Client: My target is a bacterial phosphoesterase: MTPVAASFNKNYTTMFYFTSDEHYDHFNIIAYCKRPFHSVAEMQSVLIDRHNSIVKTEDIVIHAGDFCFQEQTAKKIIPLLNGKHIFIKGSHDSWLHKKAVQIWEKKIENILIVVCHYSMRTWPKSHYNSWQLYGHSHGRLAPMGKQHDIGVDNNSFFPVSFEKLKMIMEQQPDNPNFIDKKLDSKEYDKNR

The starting binder is a nanobody: QVQLVESGGGLVQAGGSLRLSCAASGFTFSASSLGWYRQAPGKEREFVAAIGLDGGDTYYADSVKGRFTISRDNAKNTVYLQMNSLKPEDTAVYYCAVIVVEPDDGFIVTRYWGQGTQVTVSS

This is the structural model for those sequences.
Amino acid sequence: MTPVAASFNKNYTTMFYFTSDEHYDHFNIIAYCKRPFHSVAEMQSVLIDRHNSIVKTEDIVIHAGDFCFQEQTAKKIIPLLNGKHIFIKGSHDSWLHKKAVQIWEKKIENILIVVCHYSMRTWPKSHYNSWQLYGHSHGRLAPMGKQHDIGVDNNSFFPVSFEKLKMIMEQQPDNPNFIDKKLDSKEYDKNR
Amino acid sequence: QVQLVESGGGLVQAGGSLRLSCAASGFTFSASSLGWYRQAPGKEREFVAAIGLDGGDTYYADSVKGRFTISRDNAKNTVYLQMNSLKPEDTAVYYCAVIVVEPDDGFIVTRYWGQGTQVTVSS
Repeated sequence: MTPVAASFNKNYTTMFYFTSDEHYDHFNIIAYCKRPFHSVAEMQSVLIDRHNSIVKTEDIVIHAGDFCFQEQTAKKIIPLLNGKHIFIKGSHDSWLHKKAVQIWEKKIENILIVVCHYSMRTWPKSHYNSWQLYGHSHGRLAPMGKQHDIGVDNNSFFPVSFEKLKMIMEQQPDNPNFIDKKLDSKEYDKNR
Repeated sequence: QVQLVESGGGLVQAGGSLRLSCAASGFTFSASSLGWYRQAPGKEREFVAAIGLDGGDTYYADSVKGRFTISRDNAKNTVYLQMNSLKPEDTAVYYCAVIVVEPDDGFIVTRYWGQGTQVTVSS
């Protein structure tokens, strides 16, 4: 007999979360990134607690690479994390299957979101202000236009919700290659 | 045919203790991670605790750390939640879950749920 399928609160809407560069079971990352933890065990407990404090079991989490080095670590940690997980290839995650993509795209609320482990100079529909979410940089690379570093080092060791990203992106400038189809004649006159 | 049956719930005064049990069948228990979740009236289901395959990896929500202990007995195909120092805010239906990860399909996670057991903590 199959157990009852996961139940939702009747008004709950599935949320998208984005994260990257957790580096589970990686002692040296603590020093390299000056993470405020005294051990791998402490780091993992905090990462799991913060993830589970906001991500529900029905939510979707996009991981933009460097989750961990070893498949054994992935098998141990992933079941402890709430949500349905999609993993994008990073620098150190050869344990992912060939099916894992390097670039993930989805339109959410009519916004095209492009996720890659790396920051991109240009990306699909960037000339129409689509978003690019990246990791790898551990908070050391500033965004250009509608970009955000979703790595844990840049986000207080929390995943970043789509709703929080909307607020972040409102404060970001237009993409460098943005093309406004509804041209502002006043703006063009000023540039002449 | 995964079956999960929770038991051990009931009414307890604040400061008291309860031990929940979850009997499992229809899958290879020793190869599965397990968790406890709870749902209070009018609230969303929330994570309580999880335990890995070998029982050494346990994780707890901040609200229950130091008070609750998850454990497993692979010989009895049973997962437990020992709840101490209970508070009225712990009142909820408690669900156990088996957590399955599919490595060959992008590490997709599926949770199979029990029917739940009511825990009521009176002040």

Where does it sit?

Consultant: Numbering each chain sequentially, without an antibody scheme, CDR3 covers a largely hydrophobic patch around target Ile78, Pro79, Phe87 and Trp95. Binder Tyr59 in CDR2 lies against target Ser45, Ile48 and Leu80, while the framework reaches target Tyr12, Asn52, Thr57 and Asn82. All structures and outcomes here are computed, with nothing measured in a lab. Each variant is compared with the baseline, the best design so far.

Client: What does Arg111His do in CDR3?

Consultant: Predicted affinity falls sharply. Binder Arg111 rests against target Thr57 and hydrogen-bonds to the backbone of target Leu81 and Gly83. With histidine, no reliable placement emerges, perhaps because it is too short to reach that loop's backbone.

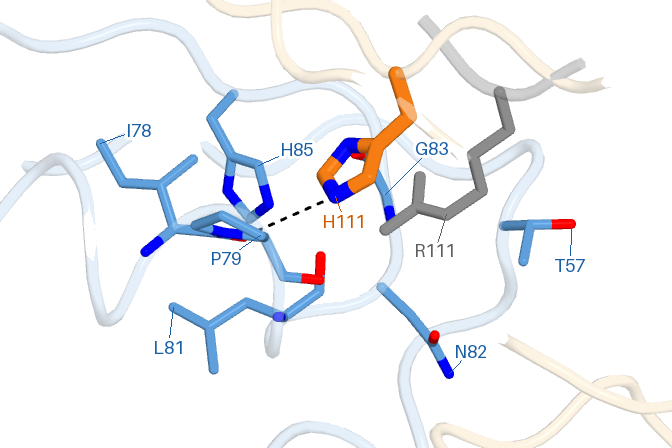
Arg111His is shown with the old side chain in gray, the new in orange, and target residues including Thr57, Leu81 and Gly83 in blue. Throughout, dashed lines are the polar contacts of just the one model drawn; the description keeps to bonds found in a majority of the models.

Client: And Arg111Asn?

Consultant: It also ranks far lower, and its binding position is uncertain. Asparagine can donate hydrogen bonds, but probably not across the distance arginine spans.

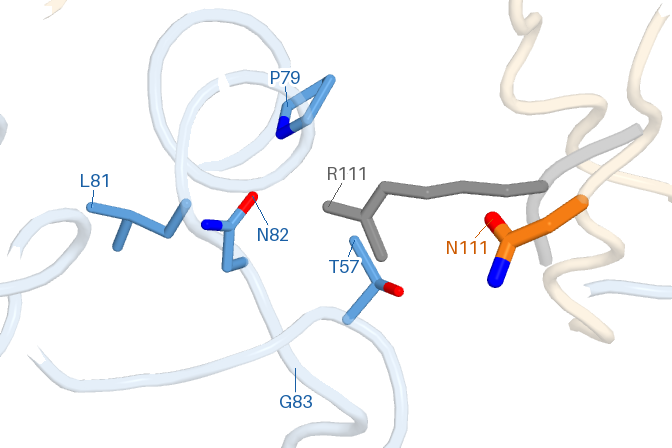
Arg111Asn is overlaid on the baseline pose beside target Thr57, Leu81 and Gly83.

Client: What about Ser33Thr + Tyr59Gln + Asp104Thr?

Consultant: The modelled interface deteriorates badly. In the baseline, binder Ser33 touches target Pro79, Tyr59 covers target Ile48 and Leu80, and Asp104 only grazes the target. Losing the aromatic ring is a plausible cause, but with three swaps and no dependable pose, none can be singled out.

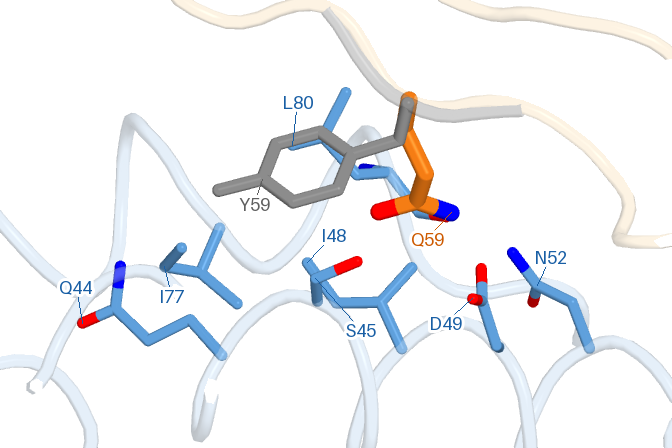
Tyr59Gln is overlaid on the baseline pose near target Ser45, Ile48 and Leu80.

Client: How does Ser33Asn + Gly106Asp + Phe107Trp fare?

Consultant: It ranks far higher and becomes the baseline. Binder Trp107 keeps phenylalanine's contacts with target Glu71, Ala74, Ile78, Phe87 and Trp95, and adds Lys75. Binder Asn33 still meets target Pro79, and position 106 remains peripheral. The larger ring may fill the patch more fully, though its contribution is not isolated.

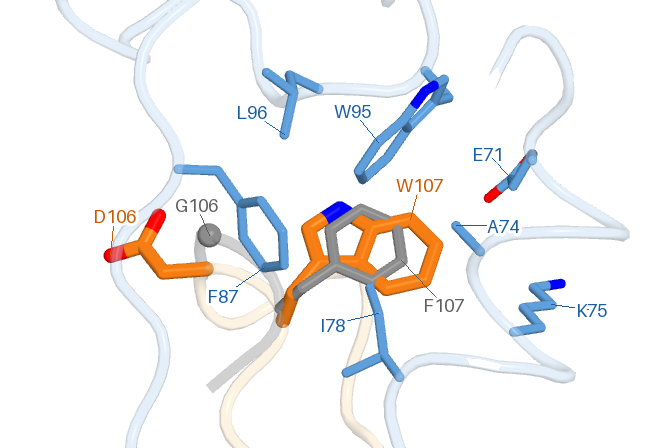
Phe107Trp + Gly106Asp is shown with target Lys75, Ile78, Phe87 and Trp95.

Client: What happens with Gly52Pro in CDR2?

Consultant: It is predicted to improve binding and is carried forward. Glycine has no lasting contact, whereas proline leans on target Lys76. Binder Tyr59 also picks up target Gln44, although binder Asp57 loses its salt bridge to Lys76. Added packing and a stiffer loop may outweigh that loss.

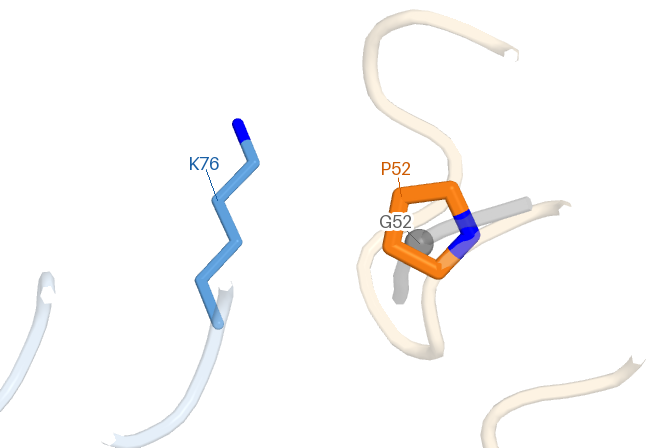
Gly52Pro is shown beside target Lys76.

Client: And Asp104Arg?

Consultant: The ranking is about the same, so the baseline stays. Neither side chain holds a contact with the target, which probably explains why reversing the charge matters so little.

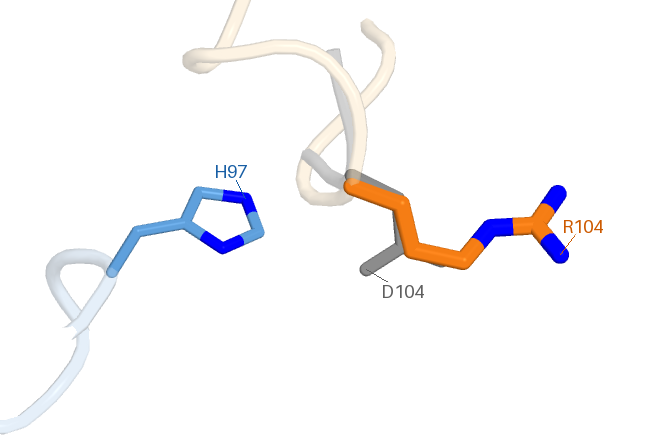
Asp104Arg is shown with target His97.

Client: What about Val101Ile?

Consultant: Predicted affinity is essentially unchanged, and valine stays. Both residues lie against target Ile78 and Pro79, so the extra carbon seems to add nothing useful.

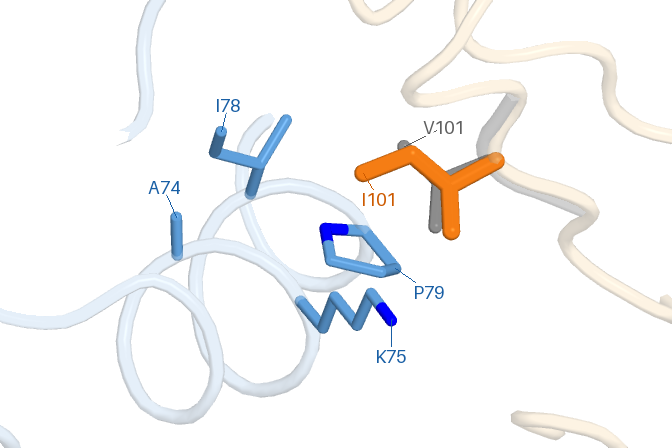
Val101Ile is shown beside target Ile78 and Pro79.

Client: What does Asn33Ser do in CDR1?

Consultant: This variant is predicted to bind better and becomes the baseline. Either residue touches target Pro79, so the differences lie elsewhere. Binder Pro52 gains packing with target Leu80, Asp54 with target Lys76, and Arg111 a hydrogen bond to the backbone of target Gly83, while Val109 loses packing with target Ile78. The smaller serine may let its neighbours settle closer, and the earlier triple probably gains despite Asn33.

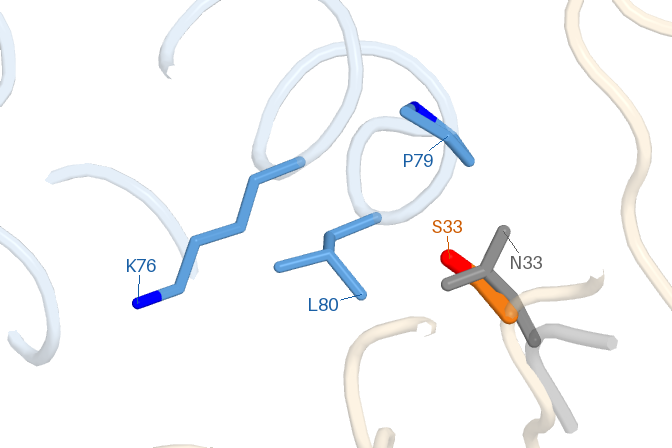
Asn33Ser is shown with target Lys76, Pro79 and Leu80.

Client: How about Ile51Leu + Tyr59Asp + Val101Pro?

Consultant: Predicted affinity drops steeply. The nanobody adopts another pose, with Asp59 touching target Gln72 and forming a salt bridge to target Lys76, away from tyrosine's site around target Gln44 and Ile48. Binder Pro101 loses valine's contact with target Pro79, and position 51 hardly participates either way. The new salt bridge apparently cannot replace the lost packing.

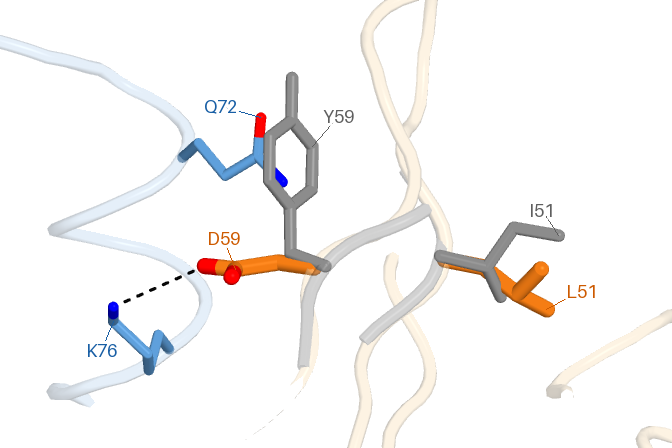
Tyr59Asp + Ile51Leu is shown near target Gln72 and Lys76, with the old binder overlaid on the new pose.

Client: And Pro52Glu + Asp54Tyr + Trp107Met?

Consultant: That ranks far lower. It removes the proline against target Lys76 and Leu80, the aspartate paired with Lys76, and the ring covering the hydrophobic patch. Flexible methionine may replace that broad ring poorly, but there is no trustworthy pose, and the swaps cannot be separated.

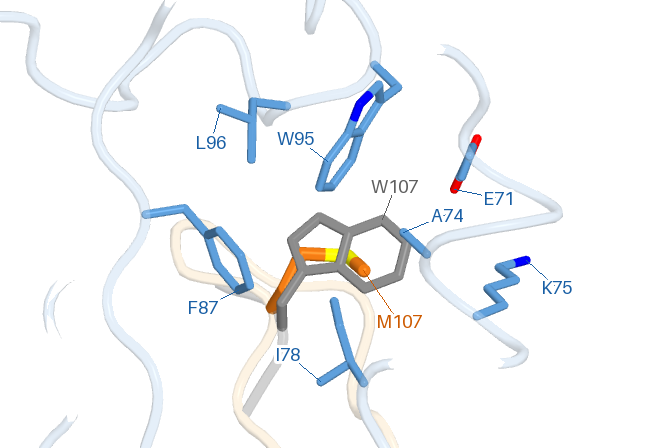
Trp107Met is shown with target Ile78, Phe87 and Trp95.

Client: What does Val101Thr do?

Consultant: It is predicted to impair binding severely. Threonine keeps valine's contact with target Pro79 and also touches Ile78, but the pose shifts, breaking hydrogen bonds from binder Glu44 to target Asn9 and binder Tyr59 to target Gln44. Since isoleucine is tolerated and threonine is about valine's size, the likely problem is a hydroxyl against a nonpolar surface.

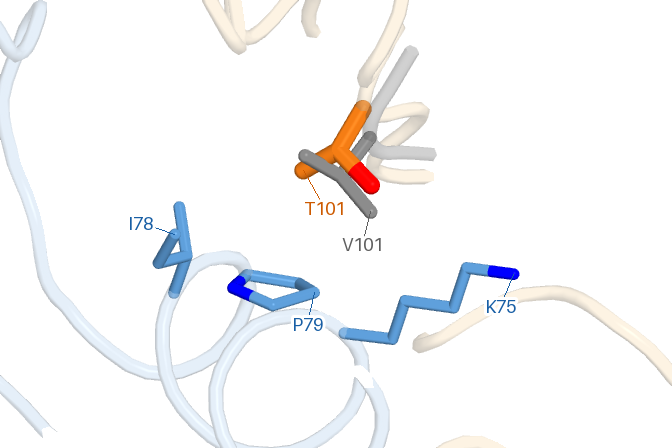
Val101Thr is shown beside target Ile78 and Pro79.

Client: What about Ile51Tyr + Tyr59Asn + Ile99Val?

Consultant: The modelled interface deteriorates greatly. In a different pose, binder Asn59 meets target Gln72 instead of tyrosine's partners. Binder Tyr51 finds no stable contact, while Val99 retains target Pro79 and adds Ile78. Tyr59 again looks important, though it is not changed alone.

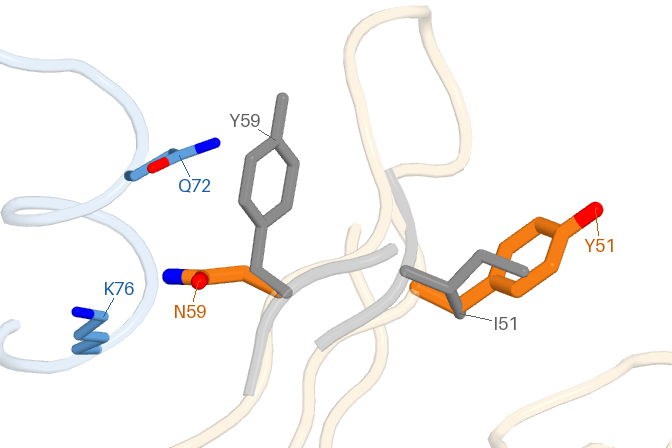
Tyr59Asn + Ile51Tyr is shown near target Gln72 and Lys76, with the old binder overlaid on the new pose.

Client: How does Asp54Tyr + Ile99Leu + Arg111Tyr fare?

Consultant: It ranks about level, leaving the baseline in place. Binder Tyr111 keeps the contact with target Thr57 and the backbone bond to Gly83, though not to Leu81, suggesting that another long hydrogen-bond donor can serve. Binder Leu99 still meets target Pro79. The salt bridge from position 54 disappears, but binder Leu53 now touches target Lys76 and Val109 gains packing, which may compensate.

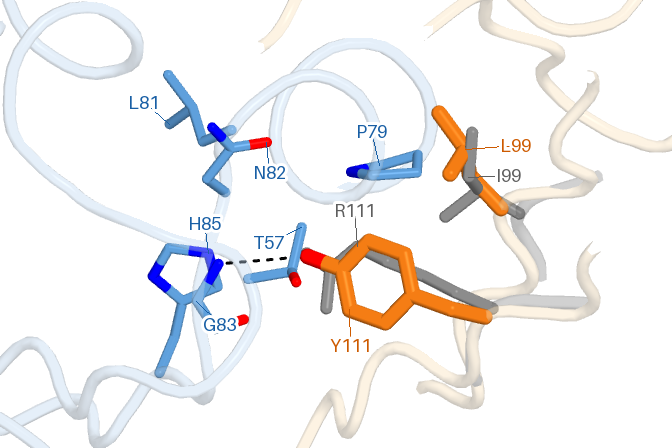
Arg111Tyr + Ile99Leu is shown with target Thr57, Pro79 and Gly83.

Client: And Val109Lys?

Consultant: It is predicted to bind far worse. Valine only brushes target Ile78 and His85, whereas lysine presses against both and bonds to the backbone of target Leu81 and Gly83. However, the pose shifts, losing hydrogen bonds to target Asn9 and Gln44 and binder Pro52's contact with target Leu80. Lysine may be competing with binder Arg111 for the same loop.

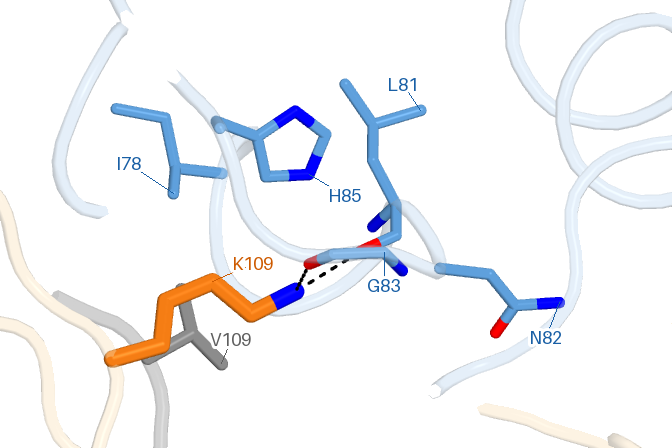
Val109Lys is shown with target Ile78, Leu81, Gly83 and His85.

Client: What happens with Pro52Asn + Trp107Phe + Arg111Asn?

Consultant: Predicted affinity falls a long way. The nanobody sits differently, with Phe107 leaving the hydrophobic patch for target His97 and Lys99. Binder Asn52 moves to target Lys75, and Asn111 bonds to the backbone of target Ile78 and Leu81. Phenylalanine occupies the patch in the starting design, so it alone is unlikely to explain the move.

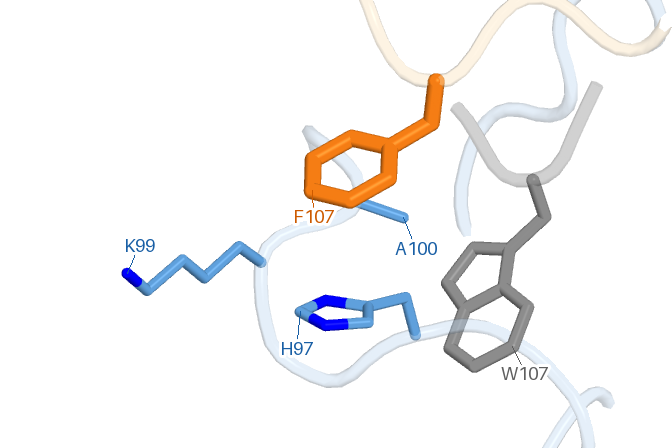
Trp107Phe is shown near target His97 and Lys99, with the old binder overlaid on the new pose.

Client: How about Ala50Val + Val101Ala + Arg111Asn?

Consultant: It ranks far lower, with no convincing placement. Binder Ala50 only skims target Leu80, while Val101 contacts target Pro79. Arg111Asn is already damaging alone in the starting design and could suffice here.

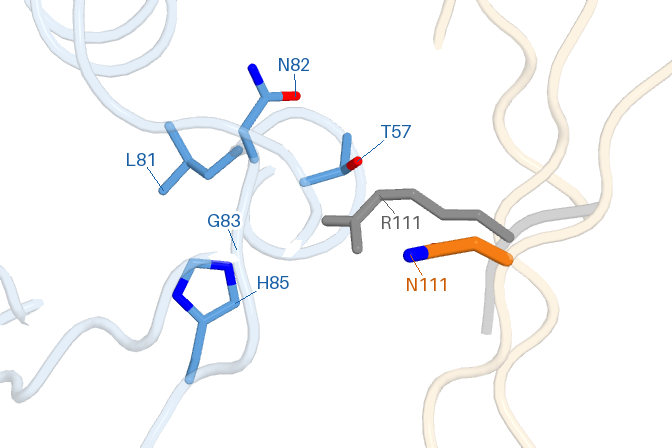
Arg111Asn is overlaid on the baseline pose near target Thr57, Asn82 and Gly83.

Client: What does Ile99Phe do?

Consultant: It is predicted to bind worse. Both side chains touch target Pro79, and binder Val109 even gains packing with target Ile78 and Pro79, so the contacts do not explain the decline. A rigid ring may fit less comfortably than an aliphatic chain.

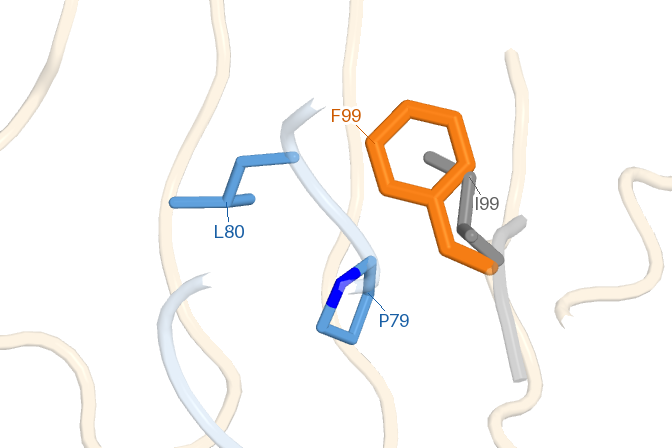
Ile99Phe is shown beside target Pro79 and Leu80.

Client: And Arg111Leu?

Consultant: Predicted affinity falls sharply, and the pose is unresolved. Leucine's side chain cannot make arginine's hydrogen bonds to the backbone of target Leu81 and Gly83, and hydrophobic bulk seems to be no substitute.

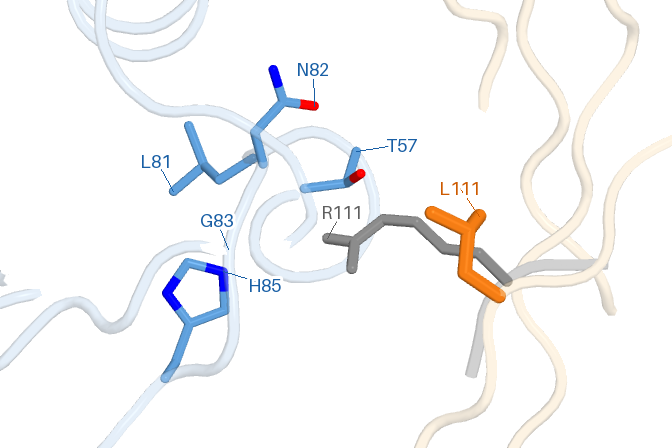
Arg111Leu is overlaid on the baseline pose beside target Thr57, Leu81 and Gly83.

Client: Which design comes out best overall?

Consultant: The one carrying Gly52Pro + Gly106Asp + Phe107Trp, with Ser33 restored. It ranks far higher than the start, and its interface is predicted with confidence: QVQLVESGGGLVQAGGSLRLSCAASGFTFSASSLGWYRQAPGKEREFVAAIPLDGGDTYYADSVKGRFTISRDNAKNTVYLQMNSLKPEDTAVYYCAVIVVEPDDDWIVTRYWGQGTQVTVSS

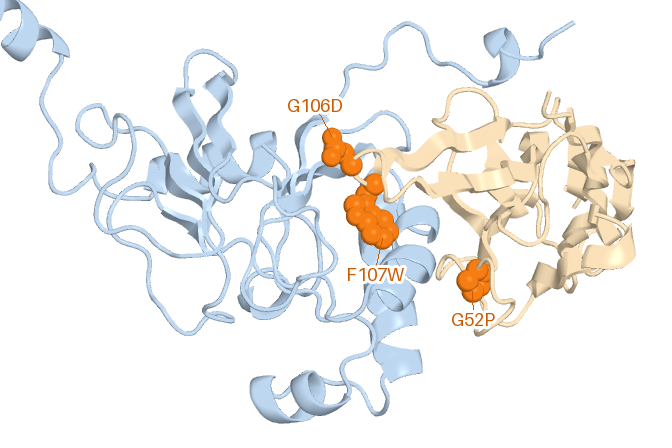
The final complex shows the target in pale blue and the binder in pale orange, with side chains that differ from the start as orange spheres.

Client: So what does this target want from a binder?

Consultant: The predictions favor a large aromatic at binder position 107 against target Ile78, Phe87 and Trp95, and tyrosine at 59 across target Gln44, Ile48 and Leu80, though both lessons come from combined swaps. At 111 they favor a long hydrogen-bond donor reaching the target backbone around Gly83: arginine, or possibly tyrosine.

Around target Pro79, they prefer aliphatic residues at binder positions 99 and 101 and a small serine at 33, with proline at 52 against target Lys76 and Leu80. Binder position 104 tolerates either charge.

They argue against histidine, asparagine or leucine at 111, threonine at 101, phenylalanine at 99 and lysine at 109, and against gaining a local contact at the cost of shifting the whole nanobody.